The target is a translational machinery protein from Massilia eurypsychrophila, possibly a single domain of it.

Target sequence: MSFNNAVVWIDHTKAQVIHFNADAADSESMKTHSTHPHPHQRHGDTHANEDDNTRFFDDIAAALTDAQQILVVGPAQEKTVFVSHLTATMPALAEKIKAVETVDHPSNGELLAHARKYFVSAGGLR

Starting nanobody, numbered sequentially along the chain: EVQLVESGGGLVQAGGFLRLSCELRGSKLSTAIMAWFRQAPGKEREFVAGMLNIPFYAEFVKGRFTISRDNAKSTVYLQMSSLKPEDTAIYFCARAEELKNIEDAGAEHYWGRGTQVTVSS

Co-folded model of the target and the binder:
Amino acid sequence: MSFNNAVVWIDHTKAQVIHFNADAADSESMKTHSTHPHPHQRHGDTHANEDDNTRFFDDIAAALTDAQQILVVGPAQEKTVFVSHLTATMPALAEKIKAVETVDHPSNGELLAHARKYFVSAGGLR
Amino acid sequence: EVQLVESGGGLVQAGGFLRLSCELRGSKLSTAIMAWFRQAPGKEREFVAGMLNIPFYAEFVKGRFTISRDNAKSTVYLQMSSLKPEDTAIYFCARAEELKNIEDAGAEHYWGRGTQVTVSS
Repeated sequence: MSFNNAVVWIDHTKAQVIHFNADAADSESMKTHSTHPHPHQRHGDTHANEDDNTRFFDDIAAALTDAQQILVVGPAQEKTVFVSHLTATMPALAEKIKAVETVDHPSNGELLAHARKYFVSAGGLR
Repeated sequence: EVQLVESGGGLVQAGGFLRLSCELRGSKLSTAIMAWFRQAPGKEREFVAGMLNIPFYAEFVKGRFTISRDNAKSTVYLQMSSLKPEDTAIYFCARAEELKNIEDAGAEHYWGRGTQVTVSS
């Protein structure tokens, strides 16, 4: 089963991906890969979580590869970092991203409704 | 020297529309990270929309505004529709140095002088 549209909501711990069309949807979740449990992490830790962020972003990208139109959302900077990552590493997929929007902690139903409304307004819900 | 020249502001009734323009001078638009911010009376400057290639939008935009650019005219646009009285503000064009800071009003950006948008009820 193939859906042409996808939305991903990303924060610092997880992502929610929904593939959908006007009639149906299918969702999945991904969590960050942590190599350093929080209780021992020092303030200002410059040991970047880049490998963890890269794996997390690559998992999200893999979930999106079949989509033809993508909306990226999230409450904070992770959505921007993700888009920058895709632009650098997977430009063909990045070209399918139609917009990046700030969206605070929606339920899955709210996220799907938001995404359907977005693509209806953009003239392209399939 | 980098200059940002905004235009297109004005007075409009609620539900109306405006298109703001920002001409980038002294730098190449095709590689520039451009953004719109706004400042209402008594409030801090806040992000509205920005882009290098992919558009970014603040939560309050809710699909009402569209950012775009025309590299041949060295101009970025903010198409505003379904305008509300709470959209009343001075709208500033900005050029960001880094994409990660595109939404950050406190980052070191190049700024235009701003253009007033007033939405009456």

All structures and outcomes here are computational predictions, and none has been measured by experiment.

## Mutant 1

p.Phe56Ile/p.Ala58Val alters the binder's CDR2, where Phe56 rests against target Thr80 and Val100, and Ala58 grazes target Thr102. The pair ranks far worse than the starting design, which remains the working design. No reliable pose emerges. Both new side chains are beta-branched, and either may fit poorly here.

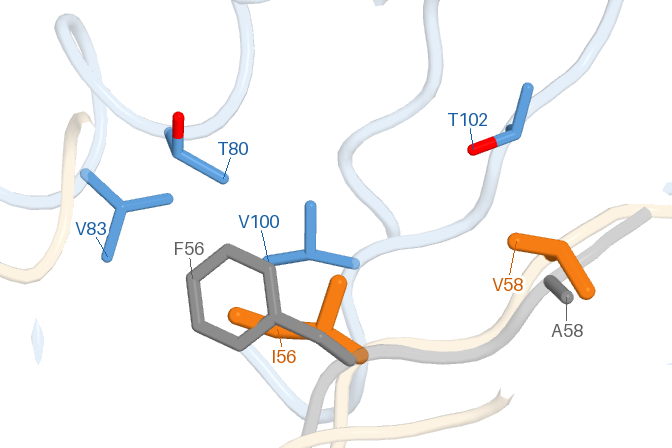
p.Phe56Ile/p.Ala58Val near target Thr80, Val100 and Thr102, with old side chains gray, new ones orange and target residues blue. Here and below, any dashes link polar atoms that lie close in one sampled model; only those that persist from model to model count as bonds in the text.

## Mutant 2

In p.Pro55Val/p.Lys100Pro, binder Pro55 starts out against target Lys98 and Ala99, with a backbone hydrogen bond to target Val100. Lys100, in CDR3, only brushes target Gln77 and Thr80. Predicted affinity decreases sharply. Val55 keeps the hydrogen bond but loses target Lys98, while Pro100 meets target Ser84. Moving a proline between loops may distort both.

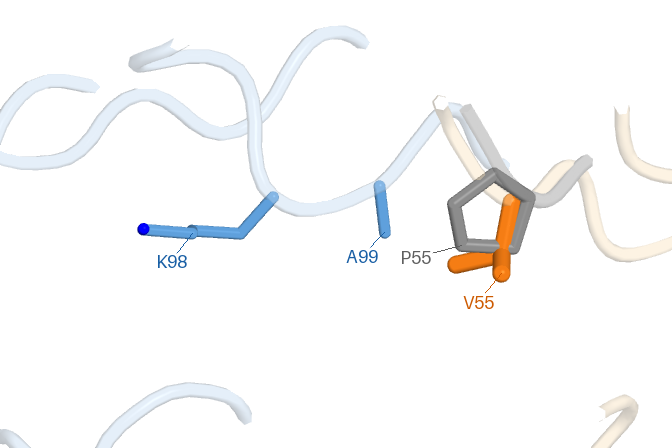
p.Pro55Val beside target Lys98 and Ala99.

## Mutant 3

p.Glu98Asp/p.Lys100Leu/p.His109Lys lies wholly in CDR3. Of the old residues, only Lys100 reaches the target, lightly, at Gln77 and Thr80. This mutant is predicted to bind better and becomes the working design.

Leu100 packs against Thr80 and Val81 of the target helix, and its backbone hydrogen-bonds to target Gln77. Binder Glu59 also gains a hydrogen bond to the backbone of target Asp104. Asp98 and Lys109 make no lasting contact, so leucine covering a nonpolar patch is the likeliest explanation, though it is not tested alone.

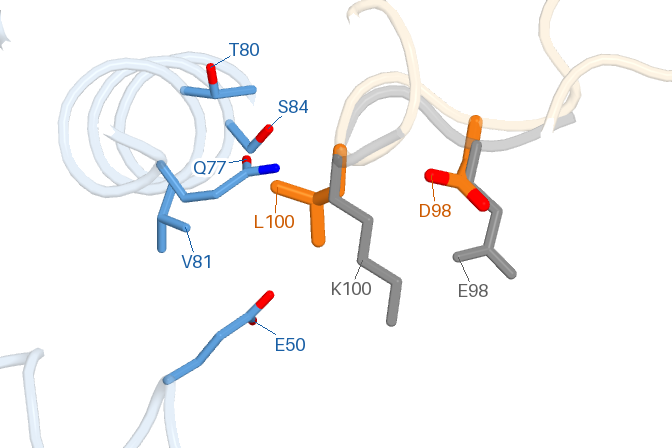
p.Lys100Leu/p.Glu98Asp with target Gln77, Thr80 and Val81.

## Mutant 4

p.Ile54Val/p.Pro55Leu/p.Tyr57Arg changes the CDR2 stretch that pairs with a target strand. Ile54 touches target Ile97 and Ala99, and Pro55 touches target Lys98 and Ala99. Tyr57 lies on target Ala99 and Glu101, with backbone hydrogen bonds to target Val100 and Thr102. The predicted loss is large, and the pose becomes uncertain. The substitutions may remove packing that steadies the strand pairing.

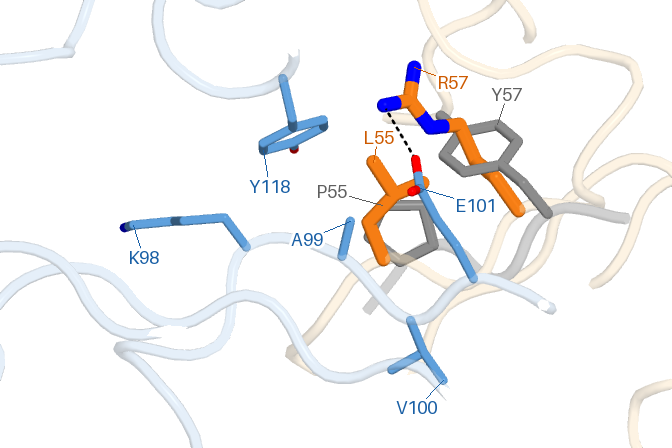
p.Tyr57Arg/p.Pro55Leu with target Lys98, Ala99 and Glu101.

## Mutant 5

p.Leu99Ala/p.Leu100Phe replaces two CDR3 leucines. Both contact target Thr80, and Leu100 also reaches target Gln77 and Val81. The mutant is far inferior by the score and cannot be placed with confidence. Alanine may leave a gap, or the rigid phenyl ring may sit badly on the helix.

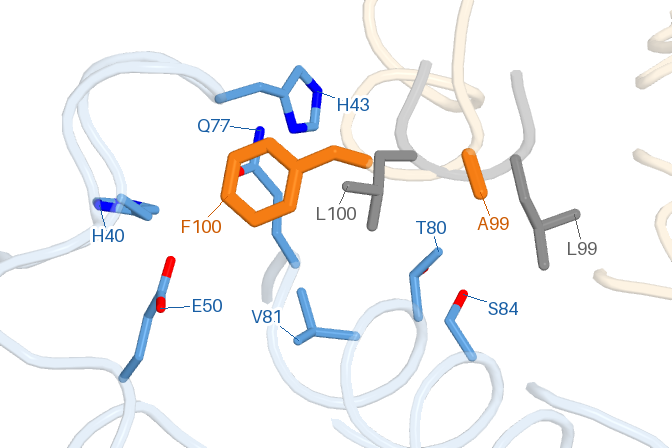
p.Leu100Phe/p.Leu99Ala near target Gln77, Thr80 and Val81.

## Mutant 6

p.Pro55Trp/p.Phe56Trp/p.Glu103Gln affects both contacting loops. Binder Pro55 and Phe56 cover target Lys98 to Val100 and Thr80, while binder Glu103 forms a salt bridge with target Lys79. The mutant is predicted to bind much worse, with no dependable pose. Adjacent tryptophans may be too bulky, and neutral glutamine cannot form a salt bridge.

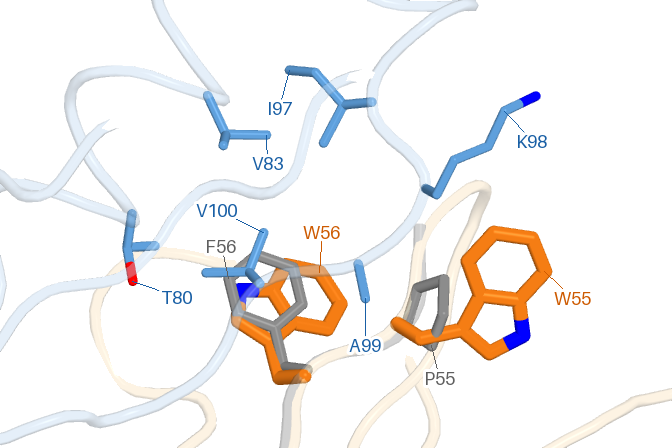
p.Pro55Trp/p.Phe56Trp overlaid on the earlier pose, with target Thr80, Lys98 and Val100.

## Mutant 7

p.Glu97Arg/p.Lys109His reverses one CDR3 charge and restores the original histidine. Neither old residue has a steady target contact. Predicted affinity is essentially unchanged, and the working design stays. The new residues also stay clear of the target. Unless the two effects cancel, Lys109 probably contributes little to mutant 3.

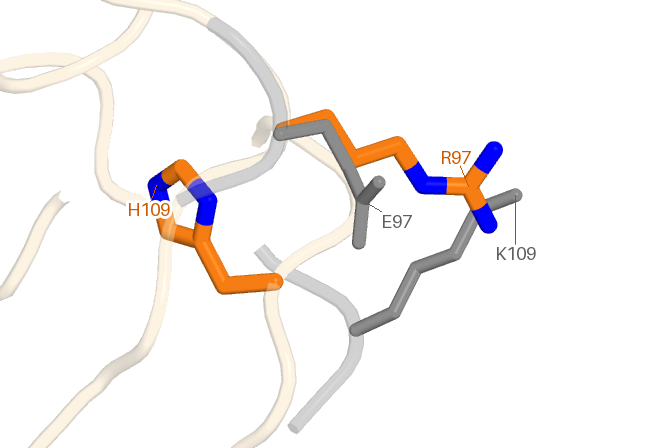
p.Glu97Arg/p.Lys109His, with no target residue close enough to draw.

## Mutant 8

p.Tyr57Leu/p.Glu59Asp/p.Leu100Asn replaces binder Tyr57, on target Ala99 and Glu101; Glu59, on target Thr102 and Asp104; and Leu100, on the target helix. The result ranks far worse.

Leu57 keeps the backbone hydrogen bonds but loses target Ala99, and the shorter Asp59 loses the bond to target Asp104. Asn100 retains only target Val81. Even the unchanged binder Pro55 loses its packing. Strand pairing apparently is not enough without the side-chain contacts around it.

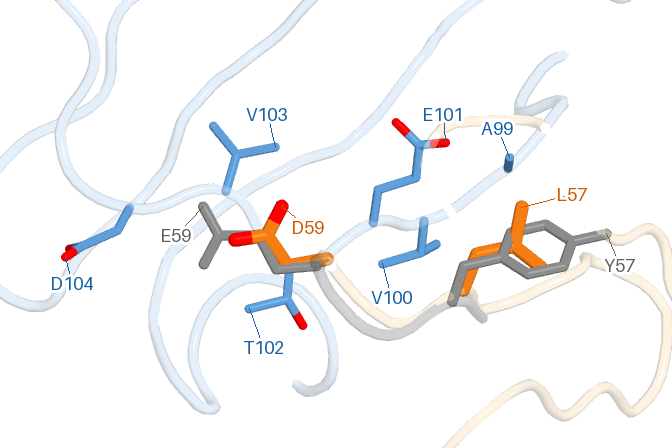
p.Tyr57Leu/p.Glu59Asp along target Ala99 to Asp104.

## Mutant 9

In p.Ile54Leu/p.Glu59Thr/p.Leu99Asp, the outgoing binder residues contact target Ile97 and Ala99 (Ile54), Thr102 and Asp104 (Glu59), and Thr80 (Leu99). Predicted affinity decreases steeply, and the binding mode is unresolved. Burying aspartate where leucine packed could be costly, although either CDR2 substitution may contribute.

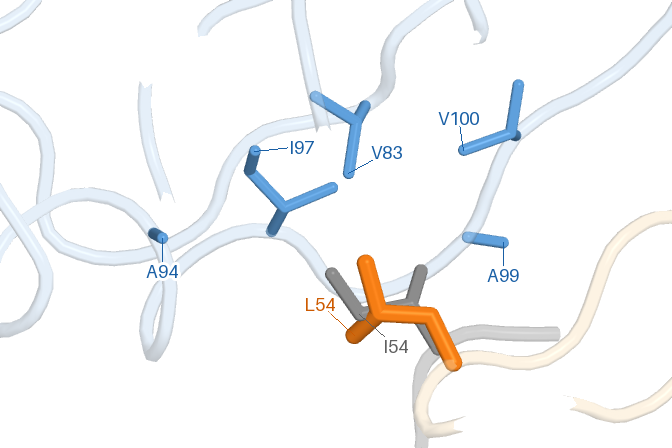
p.Ile54Leu near target Val83, Ile97 and Ala99.

## Mutant 10

p.Pro55Lys/p.Leu99Ser puts polar residues in place of binder Pro55, which lies on target Lys98 and Ala99, and binder Leu99, on target Thr80. A large predicted loss follows, without a trustworthy pose. Nonpolar packing may suffer in both loops, and the new lysine could be repelled by target Lys98.

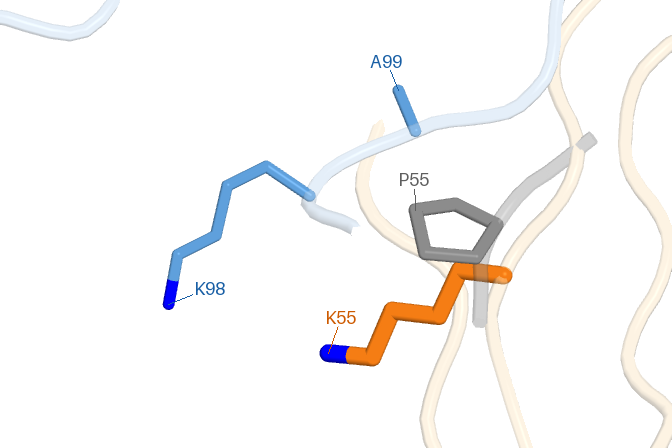
p.Pro55Lys next to target Lys98 and Ala99.

## Mutant 11

p.Phe56His/p.Leu100Phe changes two binder residues that share target Thr80. Phe56 also touches target Val100, and Leu100 target Gln77 and Val81. By the score the mutant is far inferior, and its placement is uncertain. Histidine may be too polar for this site. Phe100 recurs from mutant 5, but again is not isolated.

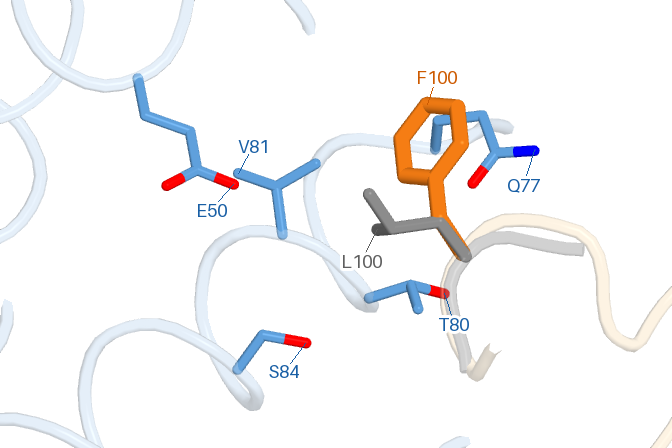
p.Leu100Phe overlaid on the earlier pose, with target Gln77, Thr80 and Val81.

## Mutant 12

p.Ala58Gly/p.Asp104Asn trims binder Ala58, which grazes target Thr102, and neutralizes binder Asp104, which has no stable contact. Predicted affinity increases, and both substitutions enter the working design.

Gly58 still only grazes the target, and Asn104 stays free. Binder Glu59 loses its hydrogen bond to target Asp104 and sits near that residue's like charge, so the contacts do not explain the gain. Glycine might let CDR2 relax, which would also fit the result with valine in mutant 1.

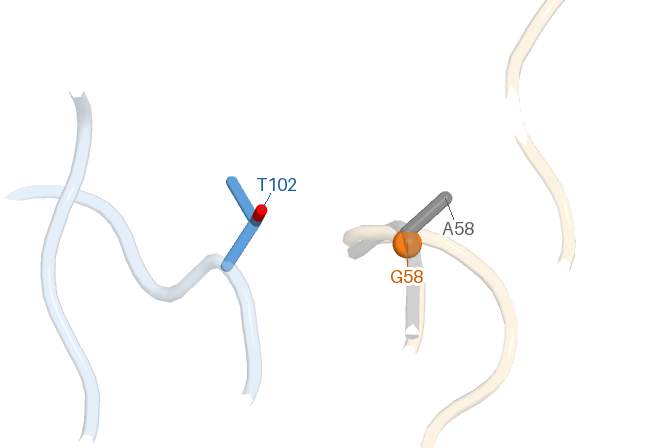
p.Ala58Gly beside target Thr102.

## Mutant 13

p.Phe56Ser/p.Tyr57Trp/p.Leu99Ile replaces binder Phe56, on target Thr80 and Val100, and Tyr57, on the target strand. Binder Leu99 at this stage only skims target Thr80 and Ser84. The mutant ranks much worse and yields no convincing pose. Serine probably cannot fill the phenyl ring's place between helix and strand, though the other substitutions may matter too.

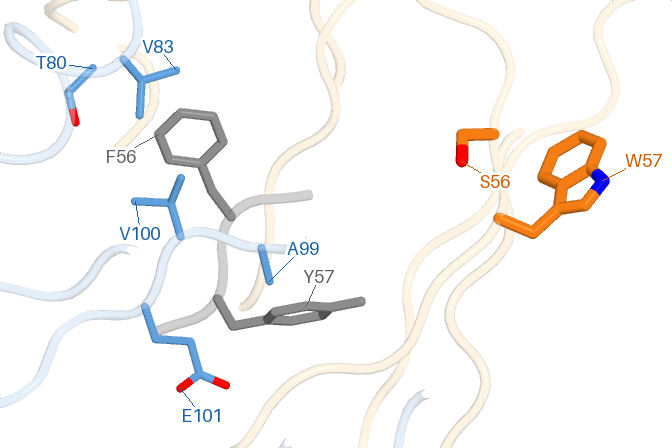
p.Tyr57Trp/p.Phe56Ser overlaid on the earlier pose, with target Thr80, Val100 and Glu101.

## Mutant 14

p.Lys28Thr/p.Leu52Asn/p.Ala107Gly makes one substitution in each CDR, at residues with no persistent target contact. The outcome is a predicted gain, and all three are carried forward. The new residues do not engage the target either, so any benefit is presumably indirect, perhaps through loop shape.

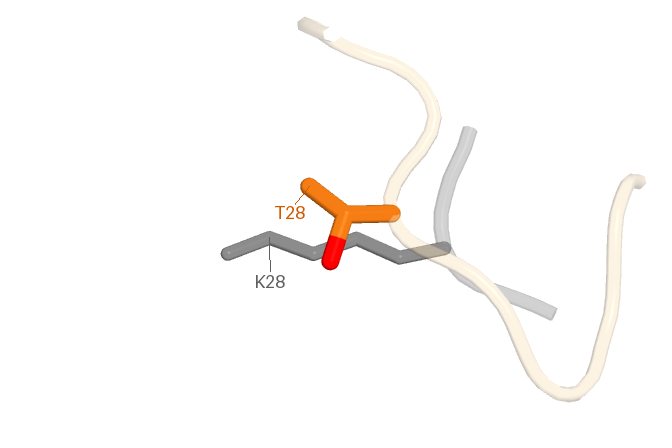
p.Lys28Thr, with no target residue within drawing range.

## Mutant 15

p.Leu100Tyr/p.Glu103Leu changes CDR3 where it meets the target helix: Leu100 at target Gln77, Thr80 and Val81, and Glu103 at target Lys79. Binding is predicted to be far worse, and the pose is in doubt. Leucine offers the target lysine no countercharge, and tyrosine may be too large.

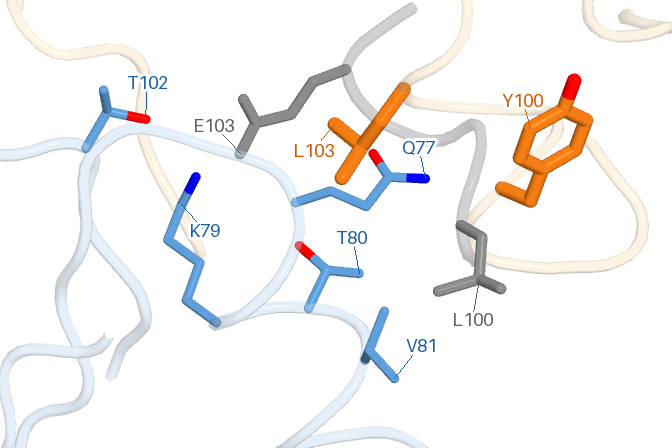
p.Leu100Tyr/p.Glu103Leu overlaid on the earlier pose, with target Lys79, Thr80 and Val81.

## Mutant 16

p.Ile54Tyr/p.Pro55Glu/p.Leu99Ala replaces binder Ile54 and Pro55, which together cover target Ile97 to Ala99, and binder Leu99, on target Thr80. Predicted affinity decreases greatly, with no well-defined pose. Glutamate might complement target Lys98, but lost packing or crowding by tyrosine could outweigh that.

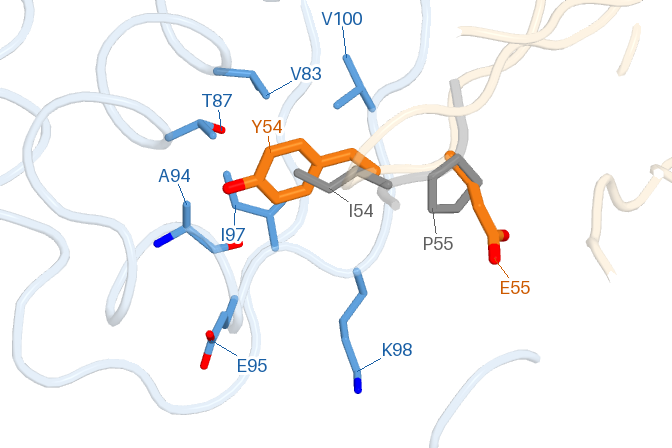
p.Ile54Tyr/p.Pro55Glu overlaid on the earlier pose, with target Val83, Ile97 and Lys98.

## Mutant 17

In p.Ile54Phe/p.Glu59Tyr/p.Leu100Ser, binder Ile54 begins on target Ile97 and Ala99, Glu59 on target Thr102, and Leu100 on the target helix. The mutant is far inferior by the score.

Phe54 reaches target Val83, Ile97 and Val100, and Tyr59 keeps target Thr102. However, Ser100 only skims the helix, and binder Phe56 loses target Thr80. The loosened hold on the helix probably outweighs the new packing.

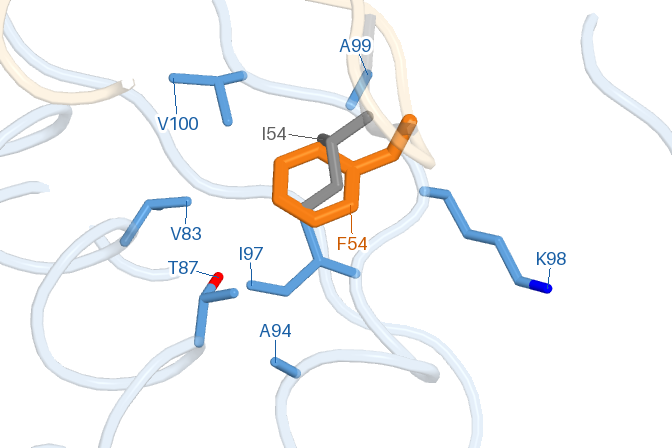
p.Ile54Phe among target Val83, Ile97 and Val100.

## What the predictions favor

Mutant 14 is the best design overall. It ranks far better than the start and has a confidently predicted interface. It carries p.Lys28Thr/p.Leu52Asn/p.Ala58Gly/p.Glu98Asp/p.Lys100Leu/p.Asp104Asn/p.Ala107Gly/p.His109Lys.

Final sequence: EVQLVESGGGLVQAGGFLRLSCELRGSTLSTAIMAWFRQAPGKEREFVAGMNNIPFYGEFVKGRFTISRDNAKSTVYLQMSSLKPEDTAIYFCARAEDLLNIENAGGEKYWGRGTQVTVSS

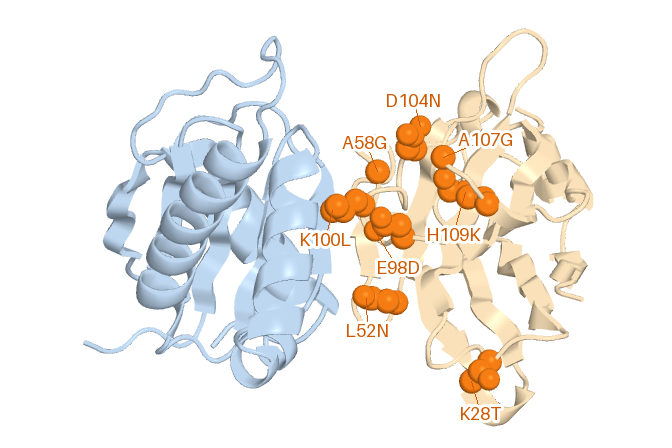
The final complex, with the target pale blue, the binder pale orange and side chains that differ from the start as orange spheres.

The predictions favor a binder that holds the target's strand and helix together. In CDR2, Pro55 and Tyr57 pair through their backbones with target Val100 and Thr102. Nonpolar Ile54 and Pro55 cover target Ile97 to Ala99, aromatic Tyr57 lies over target Ala99 and Glu101, and Phe56 spans helix and strand. Binder position 58 appears to prefer a very small residue, and Glu59 rests on target Thr102.

In CDR3, the favored residues are leucines at 99 and 100, against target Thr80 and Val81, and an acidic residue at 103, opposite target Lys79.

The predictions argue against replacing binder residues 54 to 57 or Leu99, putting aromatic or polar residues at 100, and removing the charge at 103. These substitutions all come in combinations, so their individual costs are uncertain. Every predicted gain leaves the established contact residues in place and changes positions that touch the target lightly or not at all.